Scientist: Which surface of the target does this nanobody cover?

Colleague: A mostly helical patch on a CRM domain-containing protein from Nitrosomonadales. The structures are computed, and each change is judged by how a prediction rates the interface, so nothing here is measured.

Scientist: The target sequence is: MNSKAIAYLRSLAHTLNPVVRIGNKGLSASVITEIDLNLNAHELIKIKIQNNDRSVRESMLIEICGALQATAVHHIGLQIIVYRQASEPKIVIPK

The starting nanobody is: QVQLQESGGGLVQPGGSLRLSCAASGTTLRNKVLGWYRQAPGKERELVASILRNGRLLYAESVEGRFTISRDNVKNTLYLQMNSLKPEDTAMYYCRDLTGDSWGQGTQVTVSS

Modelled complex:
């Protein structure tokens, strides 16, 4: 995905509320399953990671995207944004 | 009108096996995100195993290698094969259609020595 597409998705994500929260138990099968469900429903989602170590949060973002074949859109503060196009696309990314 | 009905629970000795079934009516289980959950007395309900939309299988760490989730689209039934059962596996087990946001009524599994 090119940088113009990423910038567009970041602009859309600004107004989103987190739909998934990752707590002290970290990235589990339950969390991954919930993220998959929300990507199917919304395509672009915000996830709050309750961990103050940025390198840990970045590692989780990479792992989520690898496990779910999703695109990393943003990592700001305690929030990460991921995108995956649904089988019936809802978000139109300008060229 | 969507109904999920669990069966196959019971009393079993440690090391034993059980197979749970979850028969669905009023909906198809095909292409759904599905899961088995469990809740022991005084504890939070927790995911045991799931099938993602693309068919990928996930397991809680505590059951990986012992439990197997599967789906039979012809019978419209979700299964949980539970092997090498431990007292810690004692709980009420629930199936869930996460896509349709439906729960079964639960089936009790008791593992006692």
């Amino acid at each position: 995905m090119n940088s113009k597409a990423i910038a567009y998705l970041r602009s859309l994500a600004h107004t989103l509320n987190p739909v998934v929260r990752i707590g002290n138990k970290g990235l589990s099968a339950s969390v991954i399953t919930e993220i998959d469900l929300n990507l199917n429903a919304h395509e672009l989602i915000k996830i709050k990671i309750q961990n103050n170590d940025r390198s840990v949060r970045e590692s989780m973002l990479i792992e989520i995207c690898g496990a779910l074949q999703a695109t990393a859109v943003h990592h700001i503060g305690l929030q990460i944004i991921v995108y995956r196009q649904a089988s019936e696309p809802k978000i139109v990314i300008p060229k | 009108q969507v109904q999920l009905q669990e069966s196959g629970g019971g009393l079993v000795q440690p090391g034993g096996s059980l197979r749970l079934s979850c028969a669905a009516s009023g909906t198809t289980l095909r292409n759904k995100v599905l899961g088995w959950y469990r809740q022991a007395p005084g504890k939070e309900r927790e995911l045991v195993a799931s099938i993602l939309r693309n068919g990928r299988l996930l397991y809680a760490e505590s059951v990986e290698g012992r439990f197997t989730i599967s789906r039979d689209n012809v019978k419209n039934t979700l299964y949980l094969q539970m092997n090498s059962l431990k007292p810690e596996d004692t709980a009420m087990y629930y199936c869930r259609d996460l896509t349709g946001d439906s729960w079964g009524q639960g089936t009790q599994v008791t593992v006692s020595s």

Numbering runs sequentially along each chain, with no antibody scheme. The first candidate carries L52R, in CDR2, where the leucine rests against the target's T33 and D36. How does it fare?

Colleague: It is a far poorer predicted binder than the starting design, with no reliable placement on the target. Arginine could in principle pair with D36, but it probably cannot replace leucine's compact, nonpolar fit.

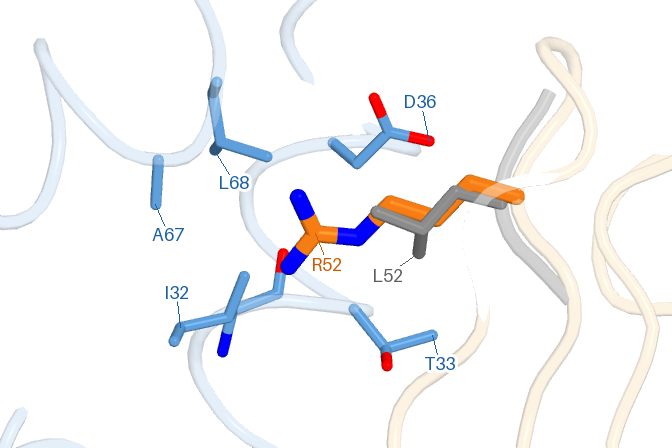
L52R overlaid on the starting pose near target T33 and D36, with the old side chain gray, the new one orange and target residues blue. Throughout, dashed lines are the polar contacts of just the one model drawn; the text goes by what most predictions agree on, which may be fewer bonds.

Scientist: What about L52W, keeping a hydrophobic group over the same T33 and D36?

Colleague: That is also a much poorer predicted binder, and its docking is uncertain. Hydrophobicity alone seems insufficient, and the rigid indole may be too large.

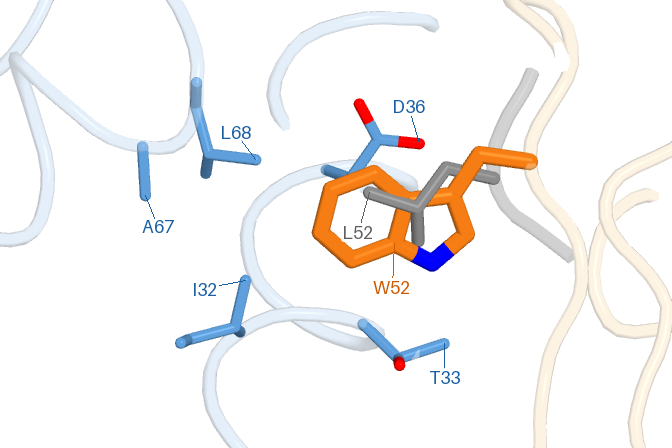
L52W overlaid on the starting pose, with target I32, T33, D36 and L68.

Scientist: In CDR1, the binder's V33 lies against the target's L37. What does V33F do?

Colleague: It makes a far poorer predicted binder. No trustworthy complex emerges, so I can only infer that a broad, flat ring does not fit beside L37.

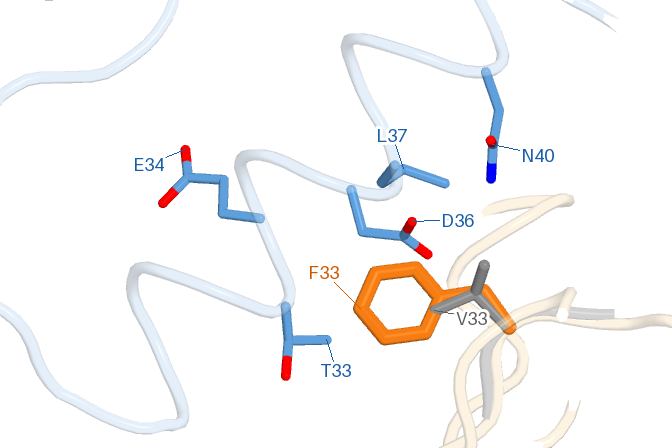
V33F overlaid on the starting pose, with target T33, D36, L37 and N40.

Scientist: And L52N, putting a polar residue of about leucine's size against target T33 and D36?

Colleague: Again a far poorer predicted binder, without a settled pose. With the arginine and tryptophan results, this suggests the site needs both leucine's dimensions and its nonpolar character.

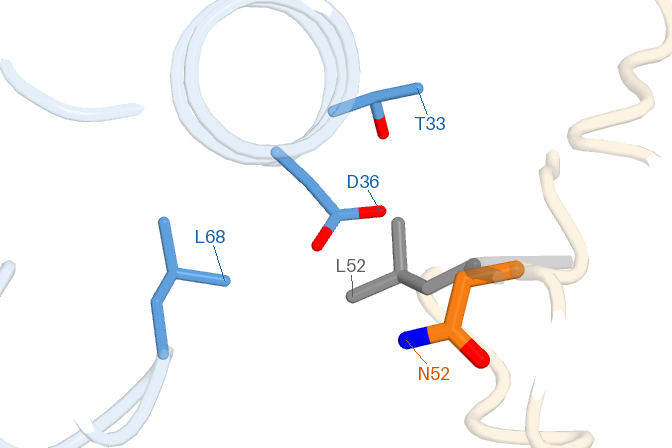
L52N overlaid on the starting pose, with target T33, D36 and L68.

Scientist: Suppose V33R replaces the valine that meets the target's L37.

Colleague: That candidate is a poorer predicted binder. The arginine forms a salt bridge with target D36 and leans on N40, but gives up L37 and approaches the target's positively charged R84. The binder's S50 and L52 also stop packing on target T33, and its R53 loses a backbone hydrogen bond to D36. The salt bridge apparently cannot pay for that disruption.

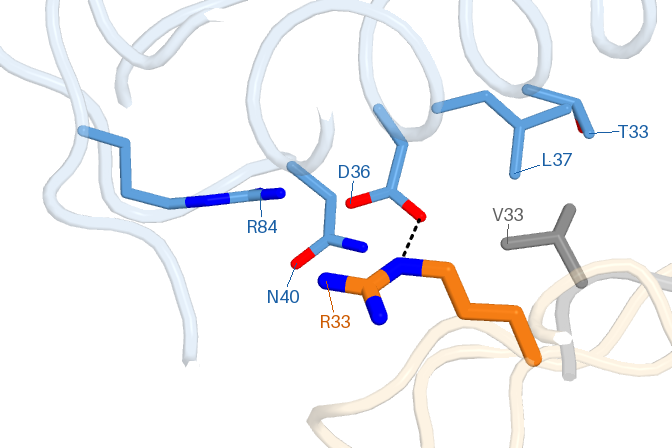
V33R with target D36, L37, N40 and R84.

Scientist: The binder's S50, in CDR2, sits against target T33 and hydrogen-bonds to it. How about S50K?

Colleague: The result is a much poorer predicted binder with no dependable pose. A long, charged side chain probably has no room where serine fits so close to the helix.

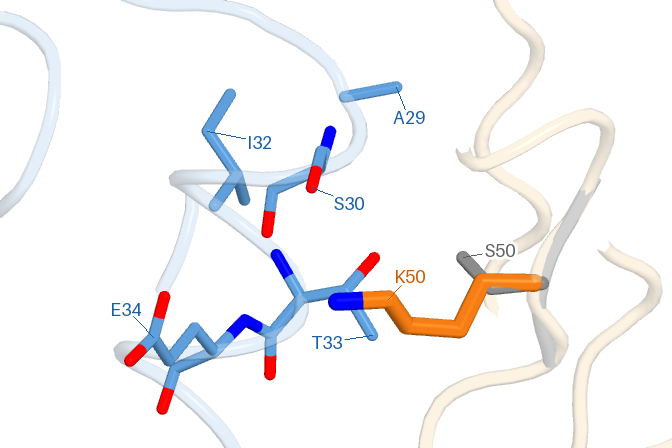
S50K overlaid on the starting pose, with target A29, S30, T33 and E34.

Scientist: S50N puts an amide where serine's hydroxyl meets target T33. What happens?

Colleague: It too is a far poorer predicted binder, and its position on the target is unresolved. Asparagine can hydrogen-bond, but its extra size and different geometry may prevent it here.

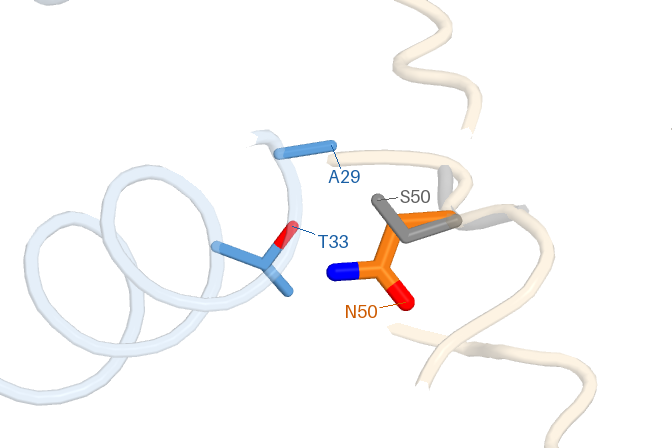
S50N overlaid on the starting pose, with target A29 and T33.

Scientist: And S50Y, which offers the target's T33 a hydroxyl on a ring?

Colleague: Tyrosine gives a much poorer predicted binder, again lacking a credible docked structure. Its hydroxyl sits much farther from the backbone than serine's, and the ring likely crowds the helix.

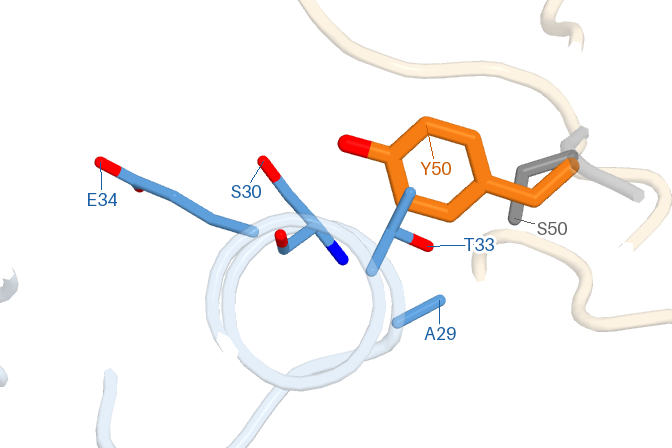
S50Y overlaid on the starting pose, with target A29, S30, T33 and E34.

Scientist: The binder's Y59, in CDR2, only grazes target A29. What comes of Y59F?

Colleague: A poorer predicted binder. Phenylalanine grazes A29 just as tyrosine does, so the contacts do not explain the drop.

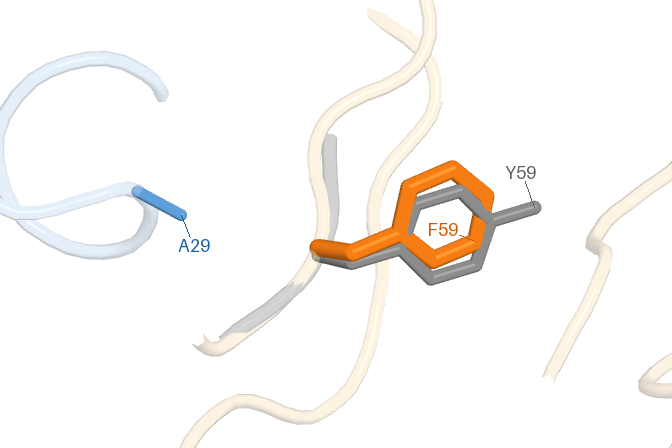
Y59F beside target A29.

Scientist: What if that tyrosine skimming target A29 is changed by Y59Q?

Colleague: The candidate is about as good a predicted binder as the starting design, which remains the current lead. The faint touch on A29 persists. The ring seems dispensable, and since tyrosine and glutamine both have polar ends, polarity may be what this position prefers.

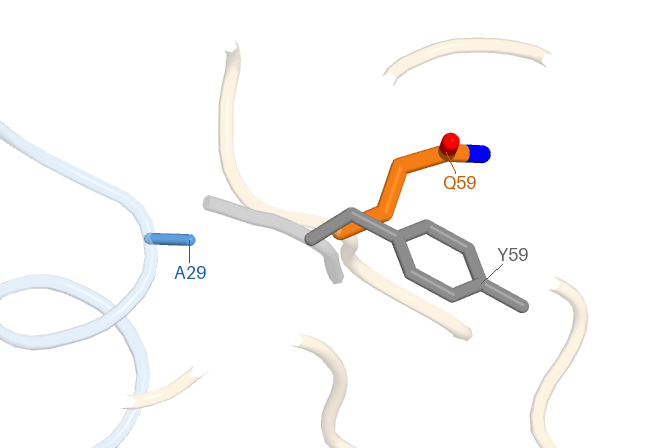
Y59Q beside target A29.

Scientist: S50G removes the side chain that hydrogen-bonds to target T33. Where does that leave the design?

Colleague: As a far poorer predicted binder that finds no convincing pose. Crowding cannot explain this one. Taken together, the changes here suggest a need for a small side chain with a precisely placed hydroxyl, though glycine may also loosen the backbone.

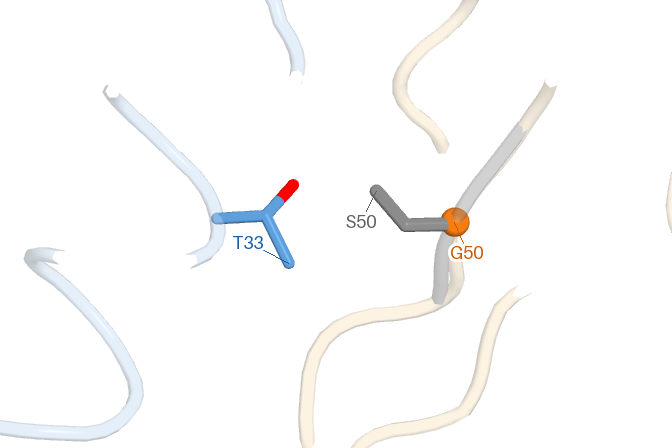
S50G overlaid on the starting pose, with target T33.

Scientist: In CDR2, the binder's R56 hydrogen-bonds to the backbone of target A67. What about R56M?

Colleague: This one is a better predicted binder and becomes the current lead. The hydrogen bond is gone and methionine only brushes A67, so the contacts offer little explanation. Perhaps an uncharged chain is easier to accommodate beside that alanine.

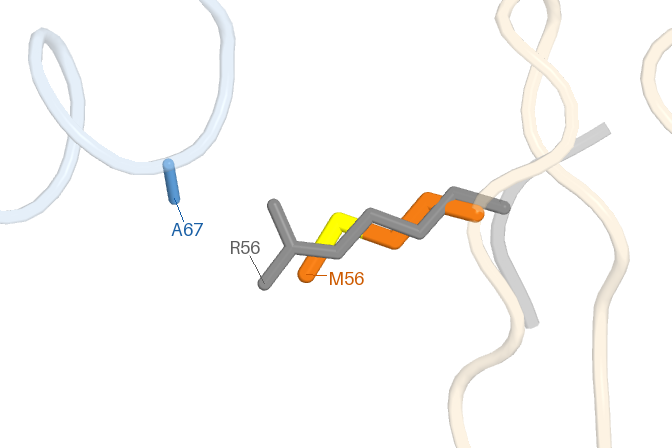
R56M beside target A67.

Scientist: With that methionine in place, consider T99V in CDR3, where the threonine makes only glancing contact with target L37.

Colleague: Compared with the current lead, it is a far poorer predicted binder. Valine touches L37 just as lightly, leaving the cause unclear. The two residues have similar shapes, so threonine's hydroxyl may matter, possibly for the loop's conformation.

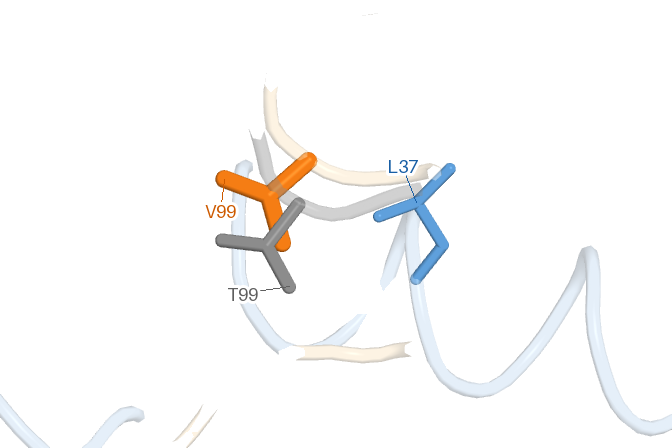
T99V beside target L37.

Scientist: Its CDR3 neighbour L98 nestles against the target's L37. How does L98F do?

Colleague: It yields a much poorer predicted binder, with no secure placement. Two leucines can mesh through their branched ends, and a flat ring probably disturbs that fit.

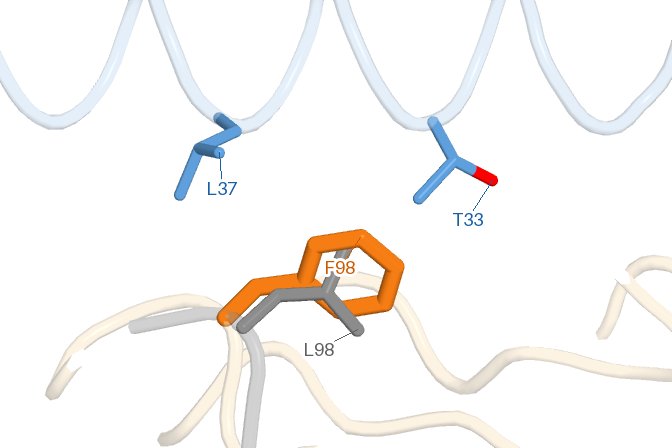
L98F with target T33 and L37.

Scientist: The binder's L58, in CDR2, covers target A29 and I32. What is the effect of L58W?

Colleague: The candidate is a far poorer predicted binder whose docking cannot be trusted. That nonpolar patch may be too confined for tryptophan, or wrongly shaped for it.

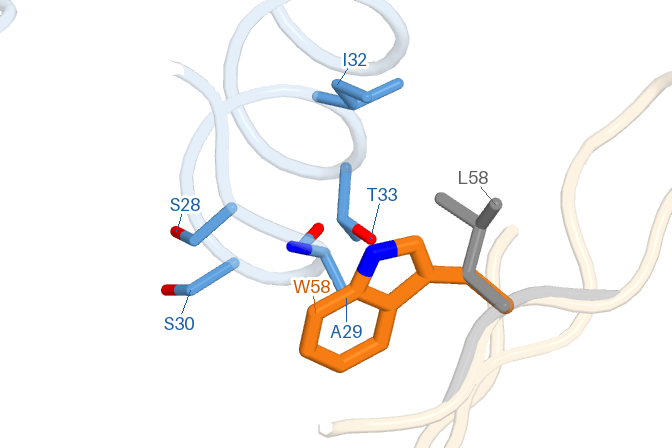
L58W overlaid on the current lead's pose, with target A29, S30, I32 and T33.

Scientist: And L98Y, replacing the leucine that lies on target L37?

Colleague: Like phenylalanine, tyrosine makes a much poorer predicted binder with an uncertain pose. The ring they share is the likely problem, and adding a hydroxyl does not rescue it.

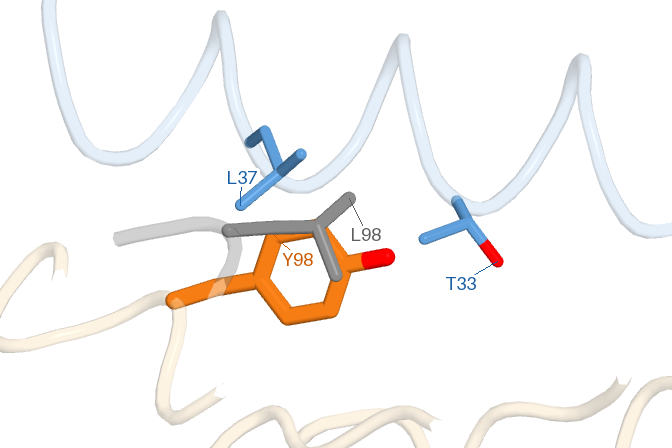
L98Y with target T33 and L37.

Scientist: L58I swaps the leucine on target A29 and I32 for its isomer. What does that give?

Colleague: A far poorer predicted binder, with no well-defined complex. Volume is unchanged, but isoleucine branches nearer the backbone. Alongside the tryptophan result, this points to a need for leucine's particular shape.

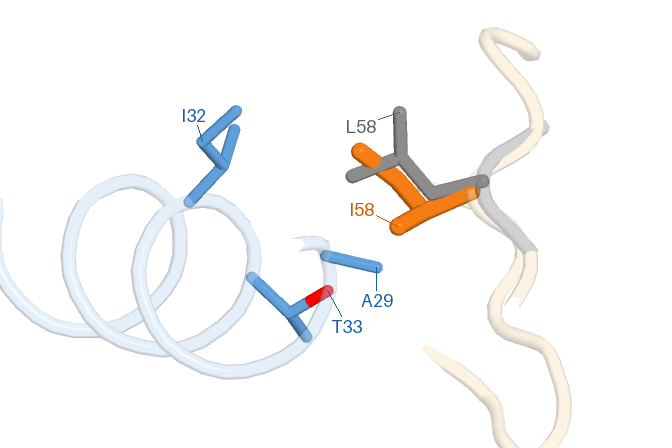
L58I overlaid on the current lead's pose, with target A29, I32 and T33.

Scientist: In the current lead, CDR2's R53 hydrogen-bonds to target D36 through its backbone, rests on N40 and hydrogen-bonds to S87. How does R53S compare?

Colleague: It is a better predicted binder, so the current lead now carries R56M and R53S. Serine loses N40 and S87, but keeps the backbone bond and adds hydrogen bonds to target D36 and R84. A short hydroxyl, able to both donate and accept, plausibly suits those opposite charges, and removing a positive charge near R84 may help.

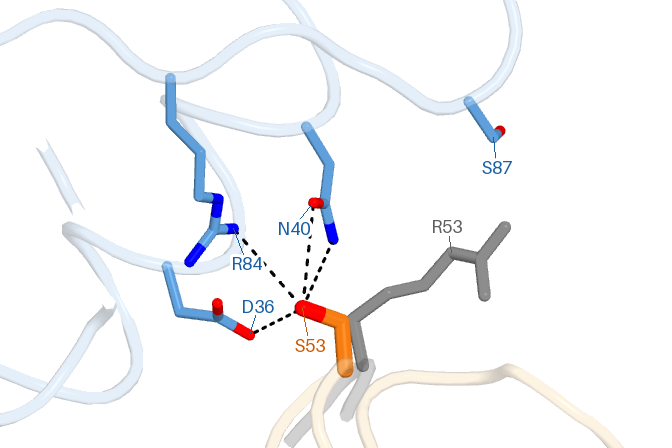
R53S with target D36, N40, R84 and S87.

Scientist: On that background, what about V33I, at the CDR1 valine touching target L37?

Colleague: Isoleucine makes a better predicted binder and is kept. It holds on to L37 and also reaches target D36. One extra carbon probably fills spare room while preserving valine's branching, which phenylalanine and arginine both abandon.

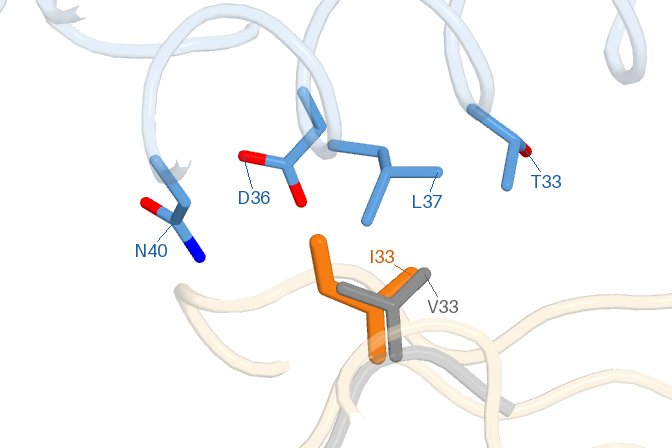
V33I with target T33, D36, L37 and N40.

Scientist: Which design comes out best overall?

Colleague: The one combining R56M, R53S and V33I, a far better predicted binder than the start, with a confidently modelled interface. Its sequence is: QVQLQESGGGLVQPGGSLRLSCAASGTTLRNKILGWYRQAPGKERELVASILSNGMLLYAESVEGRFTISRDNVKNTLYLQMNSLKPEDTAMYYCRDLTGDSWGQGTQVTVSS

In this complex the binder's M56 settles against target A67, and its unchanged N54 hydrogen-bonds to Q69 and the backbone of A67. Those contacts cannot be credited to any single change.

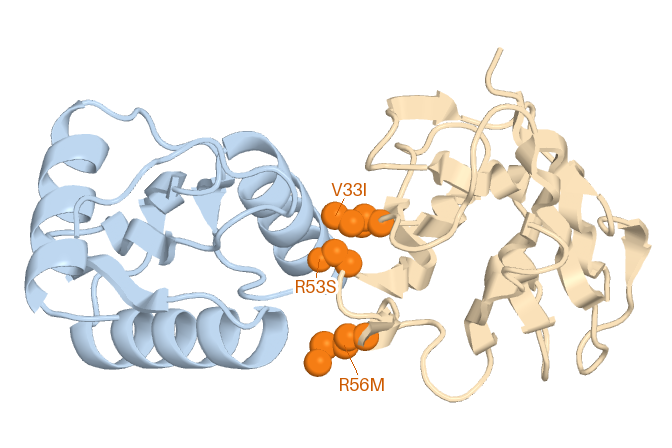
The whole final complex, with the target pale blue, the binder pale orange and the side chains changed by V33I, R53S and R56M as orange spheres.

Scientist: So what does this target want from a binder?

Colleague: The predictions favor a close, mostly aliphatic fit along the helix from target A29 to L37. That means the binder's L58 on A29 and I32, L52 on T33 and D36, and I33 and L98 on L37, with a small hydroxyl from S50 meeting T33. The framework's L47 covers target A29 and S30, though it is never varied.

Around that core, they favor serine at binder position 53 for target D36 and R84, methionine at 56 beside A67, threonine at 99 and a polar-ended residue at 59. They disfavor aromatic rings or long, charged side chains in the core, even where a salt bridge is available. Even conservative swaps call for caution, since L58I and T99V both give far poorer predicted binders.